Target, a NIPSNAP family protein from an unclassified Amycolatopsis (possibly one domain of it): MITCVVDYVIDPAKITEFERFAHAWMRLVAREGGAHHGYFLPAEGASDEARALFSFESLAAYEQYRALFGVDPEFIAADRIRDESGCVVRYRRTFLRPLLPDDD

Starting binder, a 125-residue nanobody: QVQLVESGGGSVQAGGSLRLSCAASGKTLNIEAMGWFRQAPGKEREGVAALYTFDGKTYYADSVKGRFTVSLDNAKNTVYLQMNSLKPEDTALYYCAATSEYYPDTLNPKNYDYWGQGTQVTVSA

The site spans a target strand carrying R90, Y91, R92, R93 and F95, the preceding V88 and V89, helix residues including R66, D79, R82 and D83, and the loop residue F69. It is rich in arginine, with aromatic rings in between. All three of the binder's CDR loops reach it. Numbering runs sequentially along each chain and follows no antibody scheme.

Every structure and binding outcome here is a computed prediction, with nothing measured. Each trial is compared with the reference, the best design so far, which is at first the starting binder.

Trial 1 makes two changes, E32T and Y102E. In CDR1, E32 forms salt bridges with target R66 and R93, and both hydrogen-bonds to and leans on target Y91. In CDR3, Y102 lies against target R82, V88, R90 and Y91, hydrogen-bonds to R82, and pairs its backbone with that of Y91. For binding to the target, the pair is predicted to be strongly detrimental. The variant cannot be placed reliably, so its contacts are unknown. A charge and a ring disappear together, and either loss could be responsible.

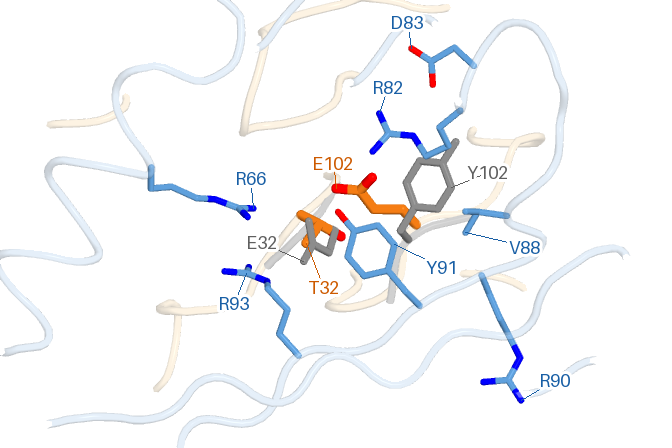
Y102E and E32T laid onto the earlier pose near target R66, R82, Y91 and R93, with old side chains gray, new ones orange and target residues blue. Throughout, dashed lines are the polar contacts of just the one model drawn; the discussion ignores those that don't recur across predictions.

Trial 2 tries Y102Q alone, replacing the ring that sits among target R82, V88, R90 and Y91. With Y102Q in place, predicted binding falls steeply. Again no dependable pose emerges. Glutamine can still form hydrogen bonds, so I infer that the broad aromatic face is what is missed.

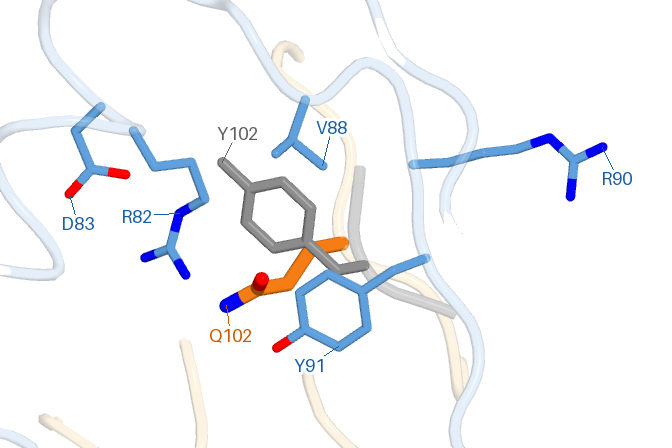
Y102Q laid onto the earlier pose, with target R82, V88, R90 and Y91.

Trial 3 combines F54Y and S100R. F54, in CDR2, rests on target F69, and S100, in CDR3, hydrogen-bonds to target R92. The double variant probably binds less strongly, by the prediction. Y54 keeps the F69 contact and adds a hydrogen bond to target R82, but R100 only grazes target Y91, R92 and R93, and binder E32 loses its salt bridge to R66. The new bond apparently does not cover the losses.

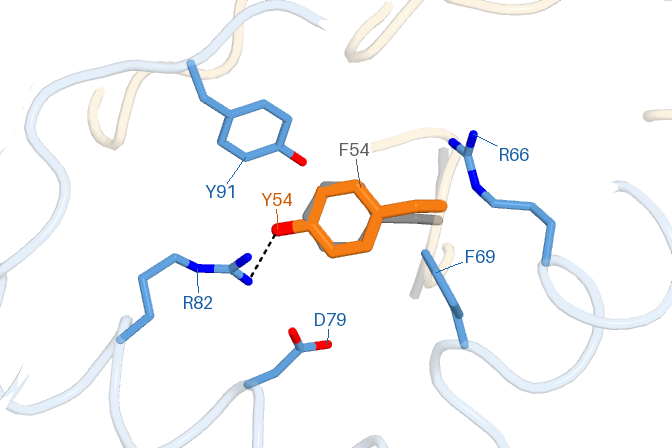
F54Y with target R66, F69, D79 and R82.

Trial 4 takes S100R by itself, giving up the serine's hydrogen bond to target R92. My guess from the modelling is that S100R weakens binding. R100 lies against R92, positive charge beside positive charge. Binder N30 gains contact with target R93, but the bridge from E32 to R66 goes again. Repulsion and bulk are plausible causes, and this change could account for trial 3 without any harm from F54Y.

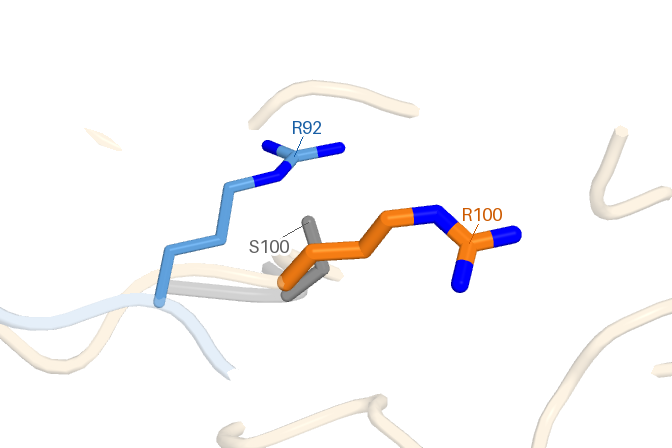
S100R beside target R92.

Trial 5 is E32W, at the glutamate that engages target R66, R93 and Y91. Should the binder carry E32W, its affinity is expected to fall sharply. The modelled placement is too uncertain to read. Tryptophan can stack with arginine, but it probably cannot replace a compact negative charge between these positive side chains.

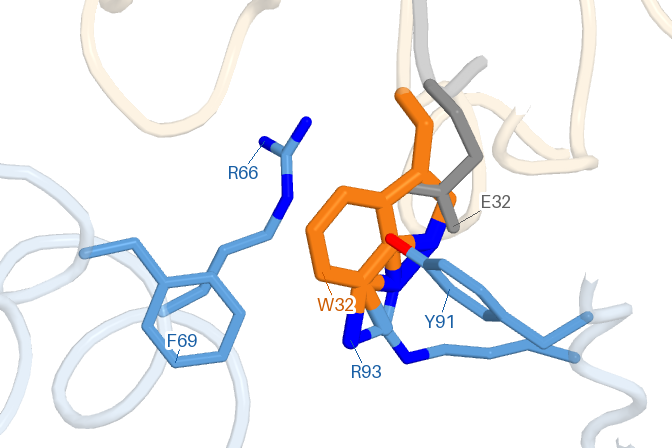
E32W with target R66, F69, Y91 and R93.

Trial 6 makes Y102N, at the tyrosine bordered by target R82, V88, R90 and Y91. For binding, Y102N is computed to be highly detrimental, and the complex has no trustworthy arrangement. Like glutamine, asparagine seems too small and polar to cover this patch. The reference is still the starting binder.

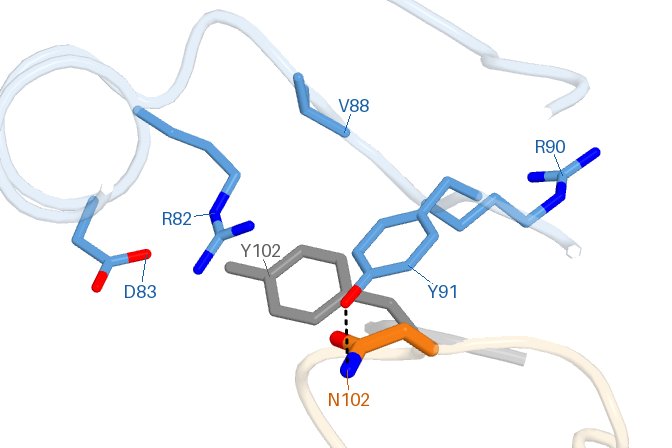
Y102N with target R82, V88, R90 and Y91.

Trial 7 pairs E101F with Y102W. E101 lies along target R92 and forms a salt bridge with it, while Y102 has its ring contacts, its hydrogen bond to R82 and its backbone pairing with Y91. With both in place, predicted binding rises greatly. F101 rests against R92, and W102 covers R82, V88 and Y91 with the backbone pairing intact. The salt bridge, the R82 hydrogen bond, position 102's contact with R90 and the bond from binder S100 to R92 are all gone. Rings lying along arginines may be worth more here than those polar links, though this trial cannot divide the credit. Both changes enter the reference.

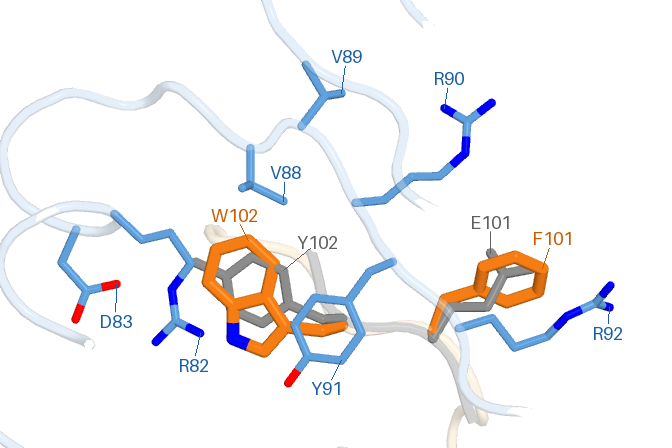
Y102W and E101F with target R82, V88, Y91 and R92.

Trial 8 tests D55S and F101Y. D55, in CDR2, sits near the like charge of target D79, and F101 rests on target R92. The variant is predicted to bind about as strongly as the reference. S55 just brushes target F69 and G70, while Y101 stays on R92 and adds a hydrogen bond to it. Either both changes matter little or their effects cancel. Neither is kept.

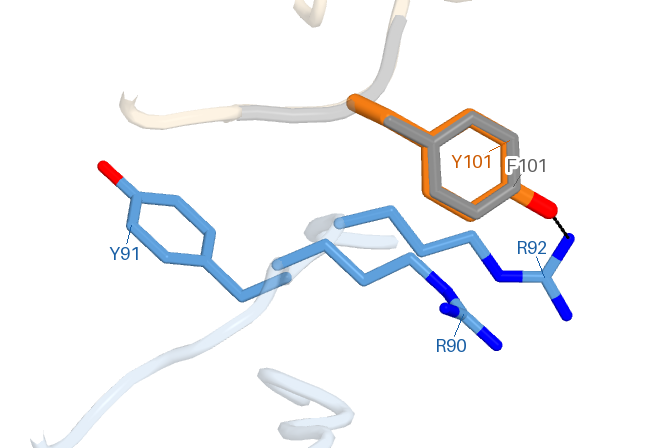
F101Y with target R90, Y91 and R92.

Trial 9 is F54G, removing a ring that now touches target R66 and F69. Going by the computation, my guess is that F54G strengthens binding. G54 makes only faint contact with those residues, but binder T53 gains a hydrogen bond to R66. Less bulk, or glycine's freer backbone, may let CDR2 settle into a better position. F54G joins the reference.

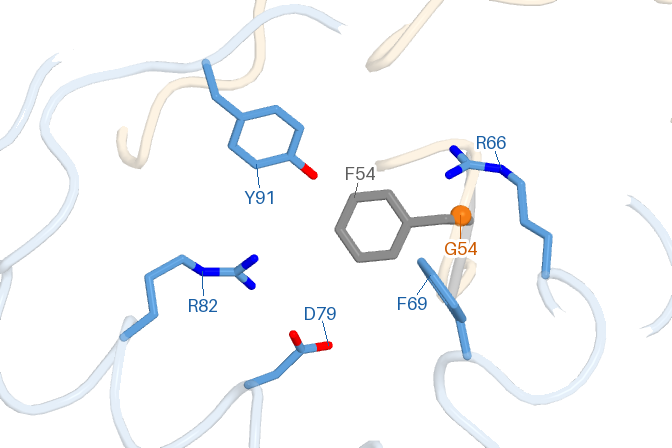
F54G with target R66, F69, D79 and R82.

Trial 10 reverts one position with W102Y. The tryptophan covers target R82, V88 and Y91 and pairs with the Y91 backbone. Should the binder carry W102Y, its predicted affinity will drop a long way. Y102 keeps all those contacts and also reaches target R90, and binder K57 regains a starting salt bridge to target D83, so the contacts do not explain the drop. The larger indole may simply fill the patch better. This isolates a benefit of tryptophan in the current background, while E101F remains untested alone.

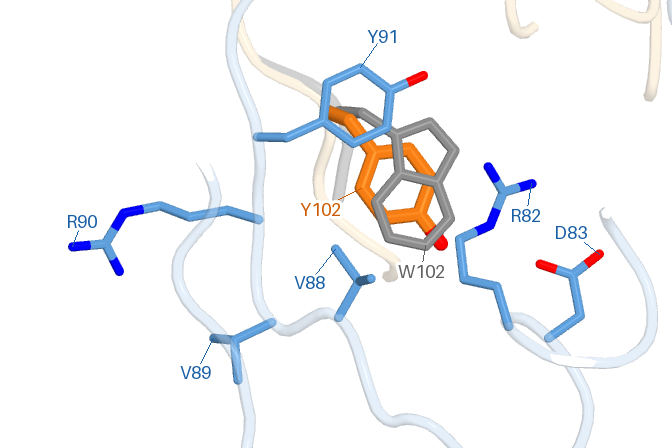
W102Y with target R82, V88, R90 and Y91.

Trial 11 brings in D55E and P104R. D55 touches target F69 and lies near D79, and P104, in CDR3, skims target V88 and V89. For binding, the combination is modelled as very detrimental. E55 forms a salt bridge with target R82 but remains near D79, and R104 contacts V89 and hydrogen-bonds to the backbone of target G86. Binder K57 bridges to D83 and W102 reaches R90, while N30 loses its hydrogen bond to the R93 backbone. So many gains make the result hard to explain, though losing the proline could loosen CDR3.

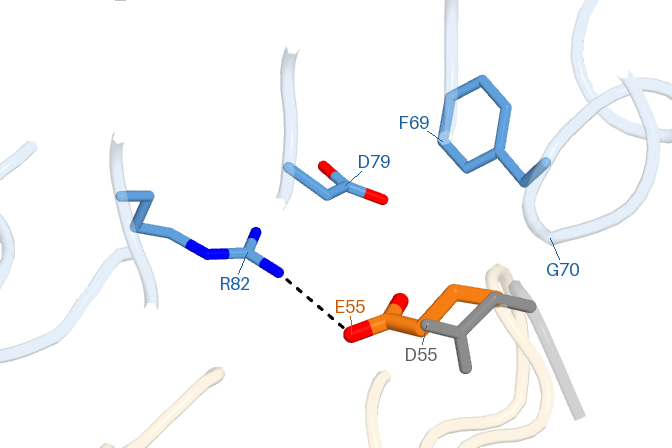
D55E with target F69, G70, D79 and R82.

Trial 12 makes Y103Q, at a CDR3 tyrosine lying against target R90. With Y103Q in place, predicted binding stays about level. Q103 lies against R90 too, which suggests that this contact does not need a ring. The reference keeps Y103.

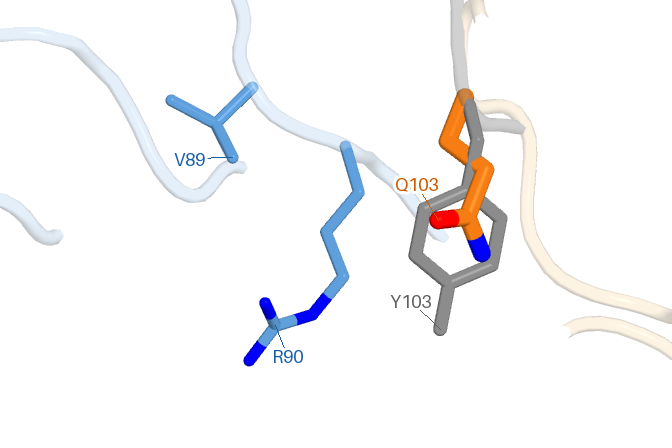
Y103Q with target V89 and R90.

Trial 13 is D55F, at the aspartate beside target F69 and D79. The D55F variant probably binds much less strongly, according to the prediction. F55 touches F69 and removes the like-charge pairing, yet over in CDR1, binder L29 loses its backbone hydrogen bond to target R93. Since serine was tolerated here alongside F101Y, I suspect that the ring's bulk shifts the binder.

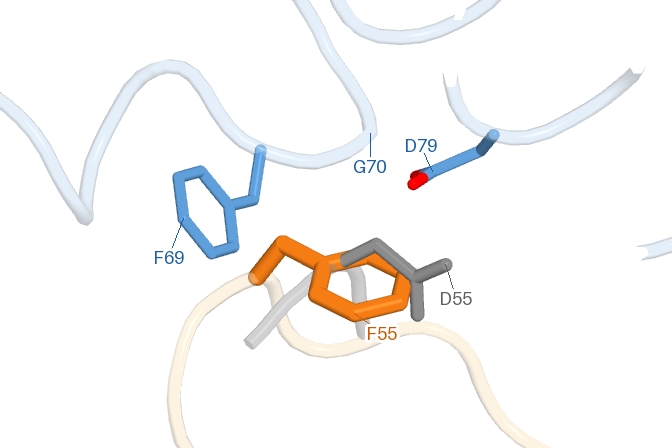
D55F with target F69, G70 and D79.

Trial 14 tries E32N, at the acid held by target R66, R93 and Y91. My guess from the calculation is that E32N weakens binding severely. No credible pose results. Asparagine is polar but shorter and uncharged, so it presumably cannot stand in for the salt bridges.

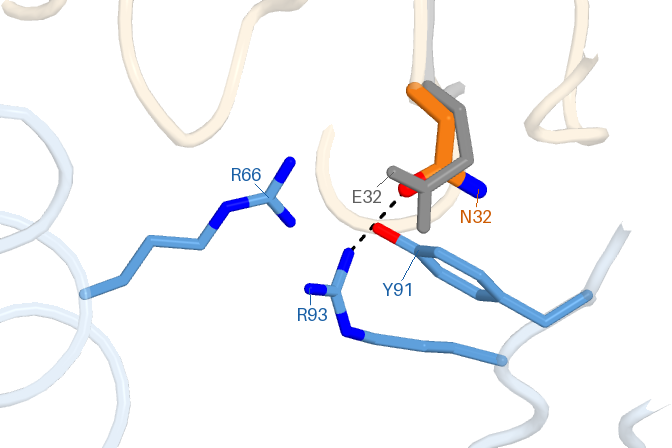
E32N with target R66, Y91 and R93.

Trial 15 revisits S100R in the current reference, where the serine only lightly contacts target Y91, R92 and R93. Should the binder carry S100R, its affinity is expected to fall. R100 again sits close to the positive R92, and binder T53 loses its hydrogen bond to R66. The serine has no hydrogen bond to give up this time, which points to the arginine itself as the problem.

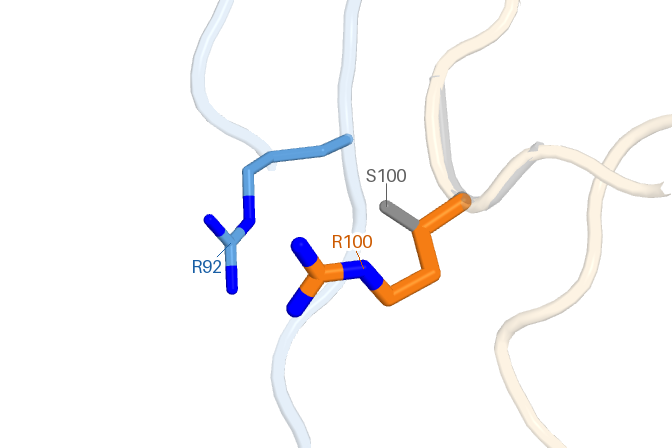
S100R beside target R92.

Trial 16 combines L29I and E32Q. L29 nestles against target L59 and F95 and makes a backbone hydrogen bond to R93, while E32 engages R66, R93 and Y91. For binding, the pair is predicted to be deeply detrimental, and the binder's position is left unresolved. Glutamine keeps glutamate's length without its charge, so the result fits a need for the acid, but the branched isoleucine could also contribute.

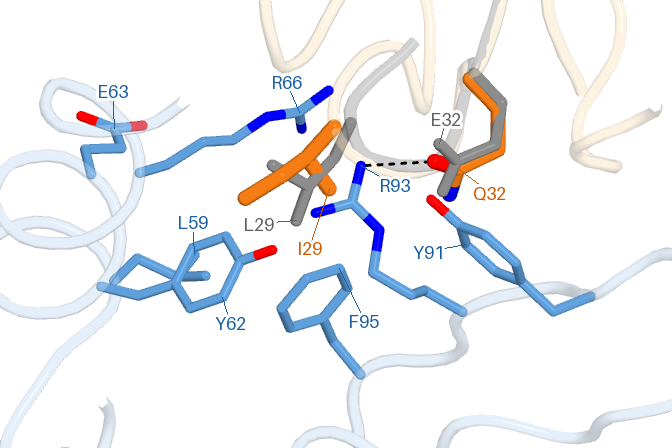
L29I and E32Q with target L59, R66, Y91, R93 and F95.

Trial 17 makes P104E, at the proline that skims target V88 and V89. With P104E in place, computed binding falls substantially. E104 hardly meets V89, and binder K57 regains its bridge to target D83, neither of which explains the loss. Variants with either charge here have now fared badly, so I infer that proline helps shape the loop carrying W102.

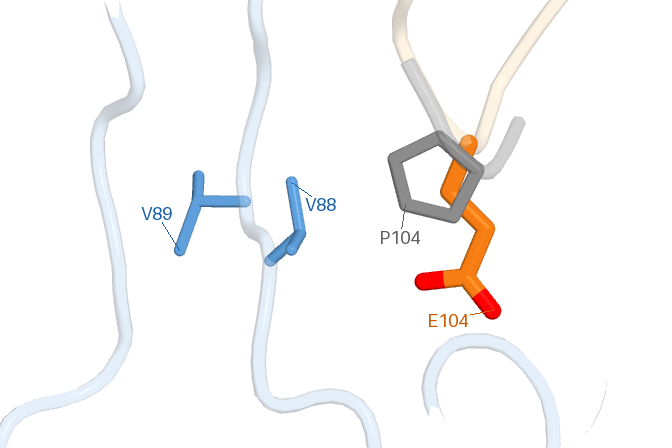
P104E with target V88 and V89.

Trial 18 joins I31A and E32W. I31 hydrogen-bonds to target R93 through its backbone, and E32 has its links to R66, R93 and Y91. This variant is predicted to bind far less strongly, with no pose firm enough to inspect. E32W alone was similarly damaging in trial 5, so little can be concluded about I31A.

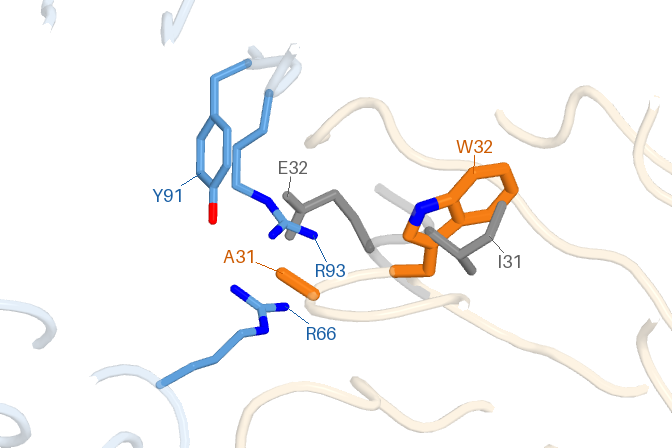
E32W and I31A laid onto the earlier pose, with target R66, Y91 and R93.

Trial 19 is N30L, at a CDR1 asparagine that hydrogen-bonds to the backbone of target R93. My guess, on the modelled result, is that N30L strengthens binding. L30 gives up that bond and settles against target R93 and F95. The phenyl ring and the arginine's hydrocarbon stem likely offer a surface that suits leucine. N30L enters the reference.

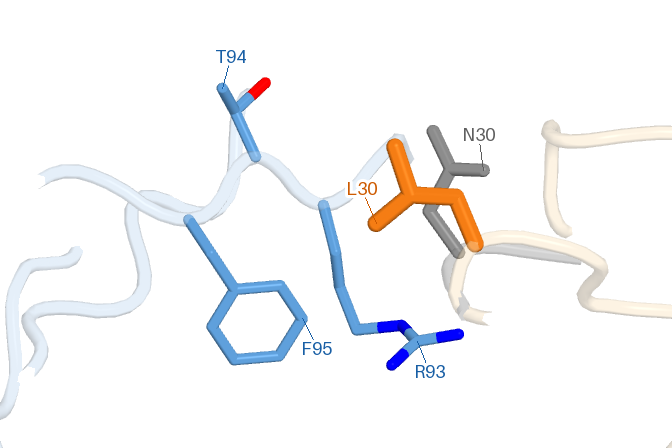
N30L with target R93, T94 and F95.

The best design overall carries N30L, F54G, E101F and Y102W. Its interface is modelled with confidence, and it is predicted to bind far better than the starting binder.

Final sequence: QVQLVESGGGSVQAGGSLRLSCAASGKTLLIEAMGWFRQAPGKEREGVAALYTGDGKTYYADSVKGRFTVSLDNAKNTVYLQMNSLKPEDTALYYCAATSFWYPDTLNPKNYDYWGQGTQVTVSA

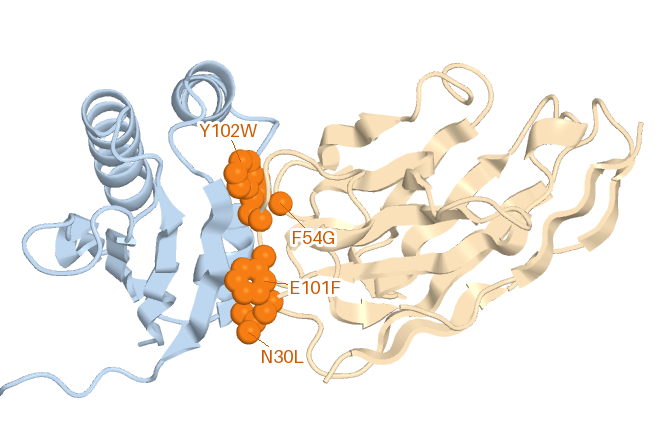
The whole final complex, with the target pale blue, the binder pale orange and side chains that differ from the start as orange spheres.

For this target, the predictions favor a binder that combines a well-placed acid with aromatic and nonpolar cover along the strand. Binder positions 32 and 102 appear to carry the interface. Position 32 calls for glutamate, bridging target R66 and R93 beside Y91. Position 102 calls for a large ring over target R82, V88 and Y91, with tryptophan preferred to tyrosine and the backbone paired to Y91.

Around these, the predictions favor leucine at binder 30 next to L29, both against target F95, and glycine at 54, which accompanies a hydrogen bond from T53 to target R66. A ring at 101 fits against target R92, although its separate worth is unknown, and 103 accepts tyrosine or glutamine. They argue against replacing E32, putting smaller polar side chains at 102, placing arginine at 100 beside target R92, adding a bulky ring at 55, or trading P104 for a charged residue. Added salt bridges and hydrogen bonds do not by themselves signal better predicted binding here.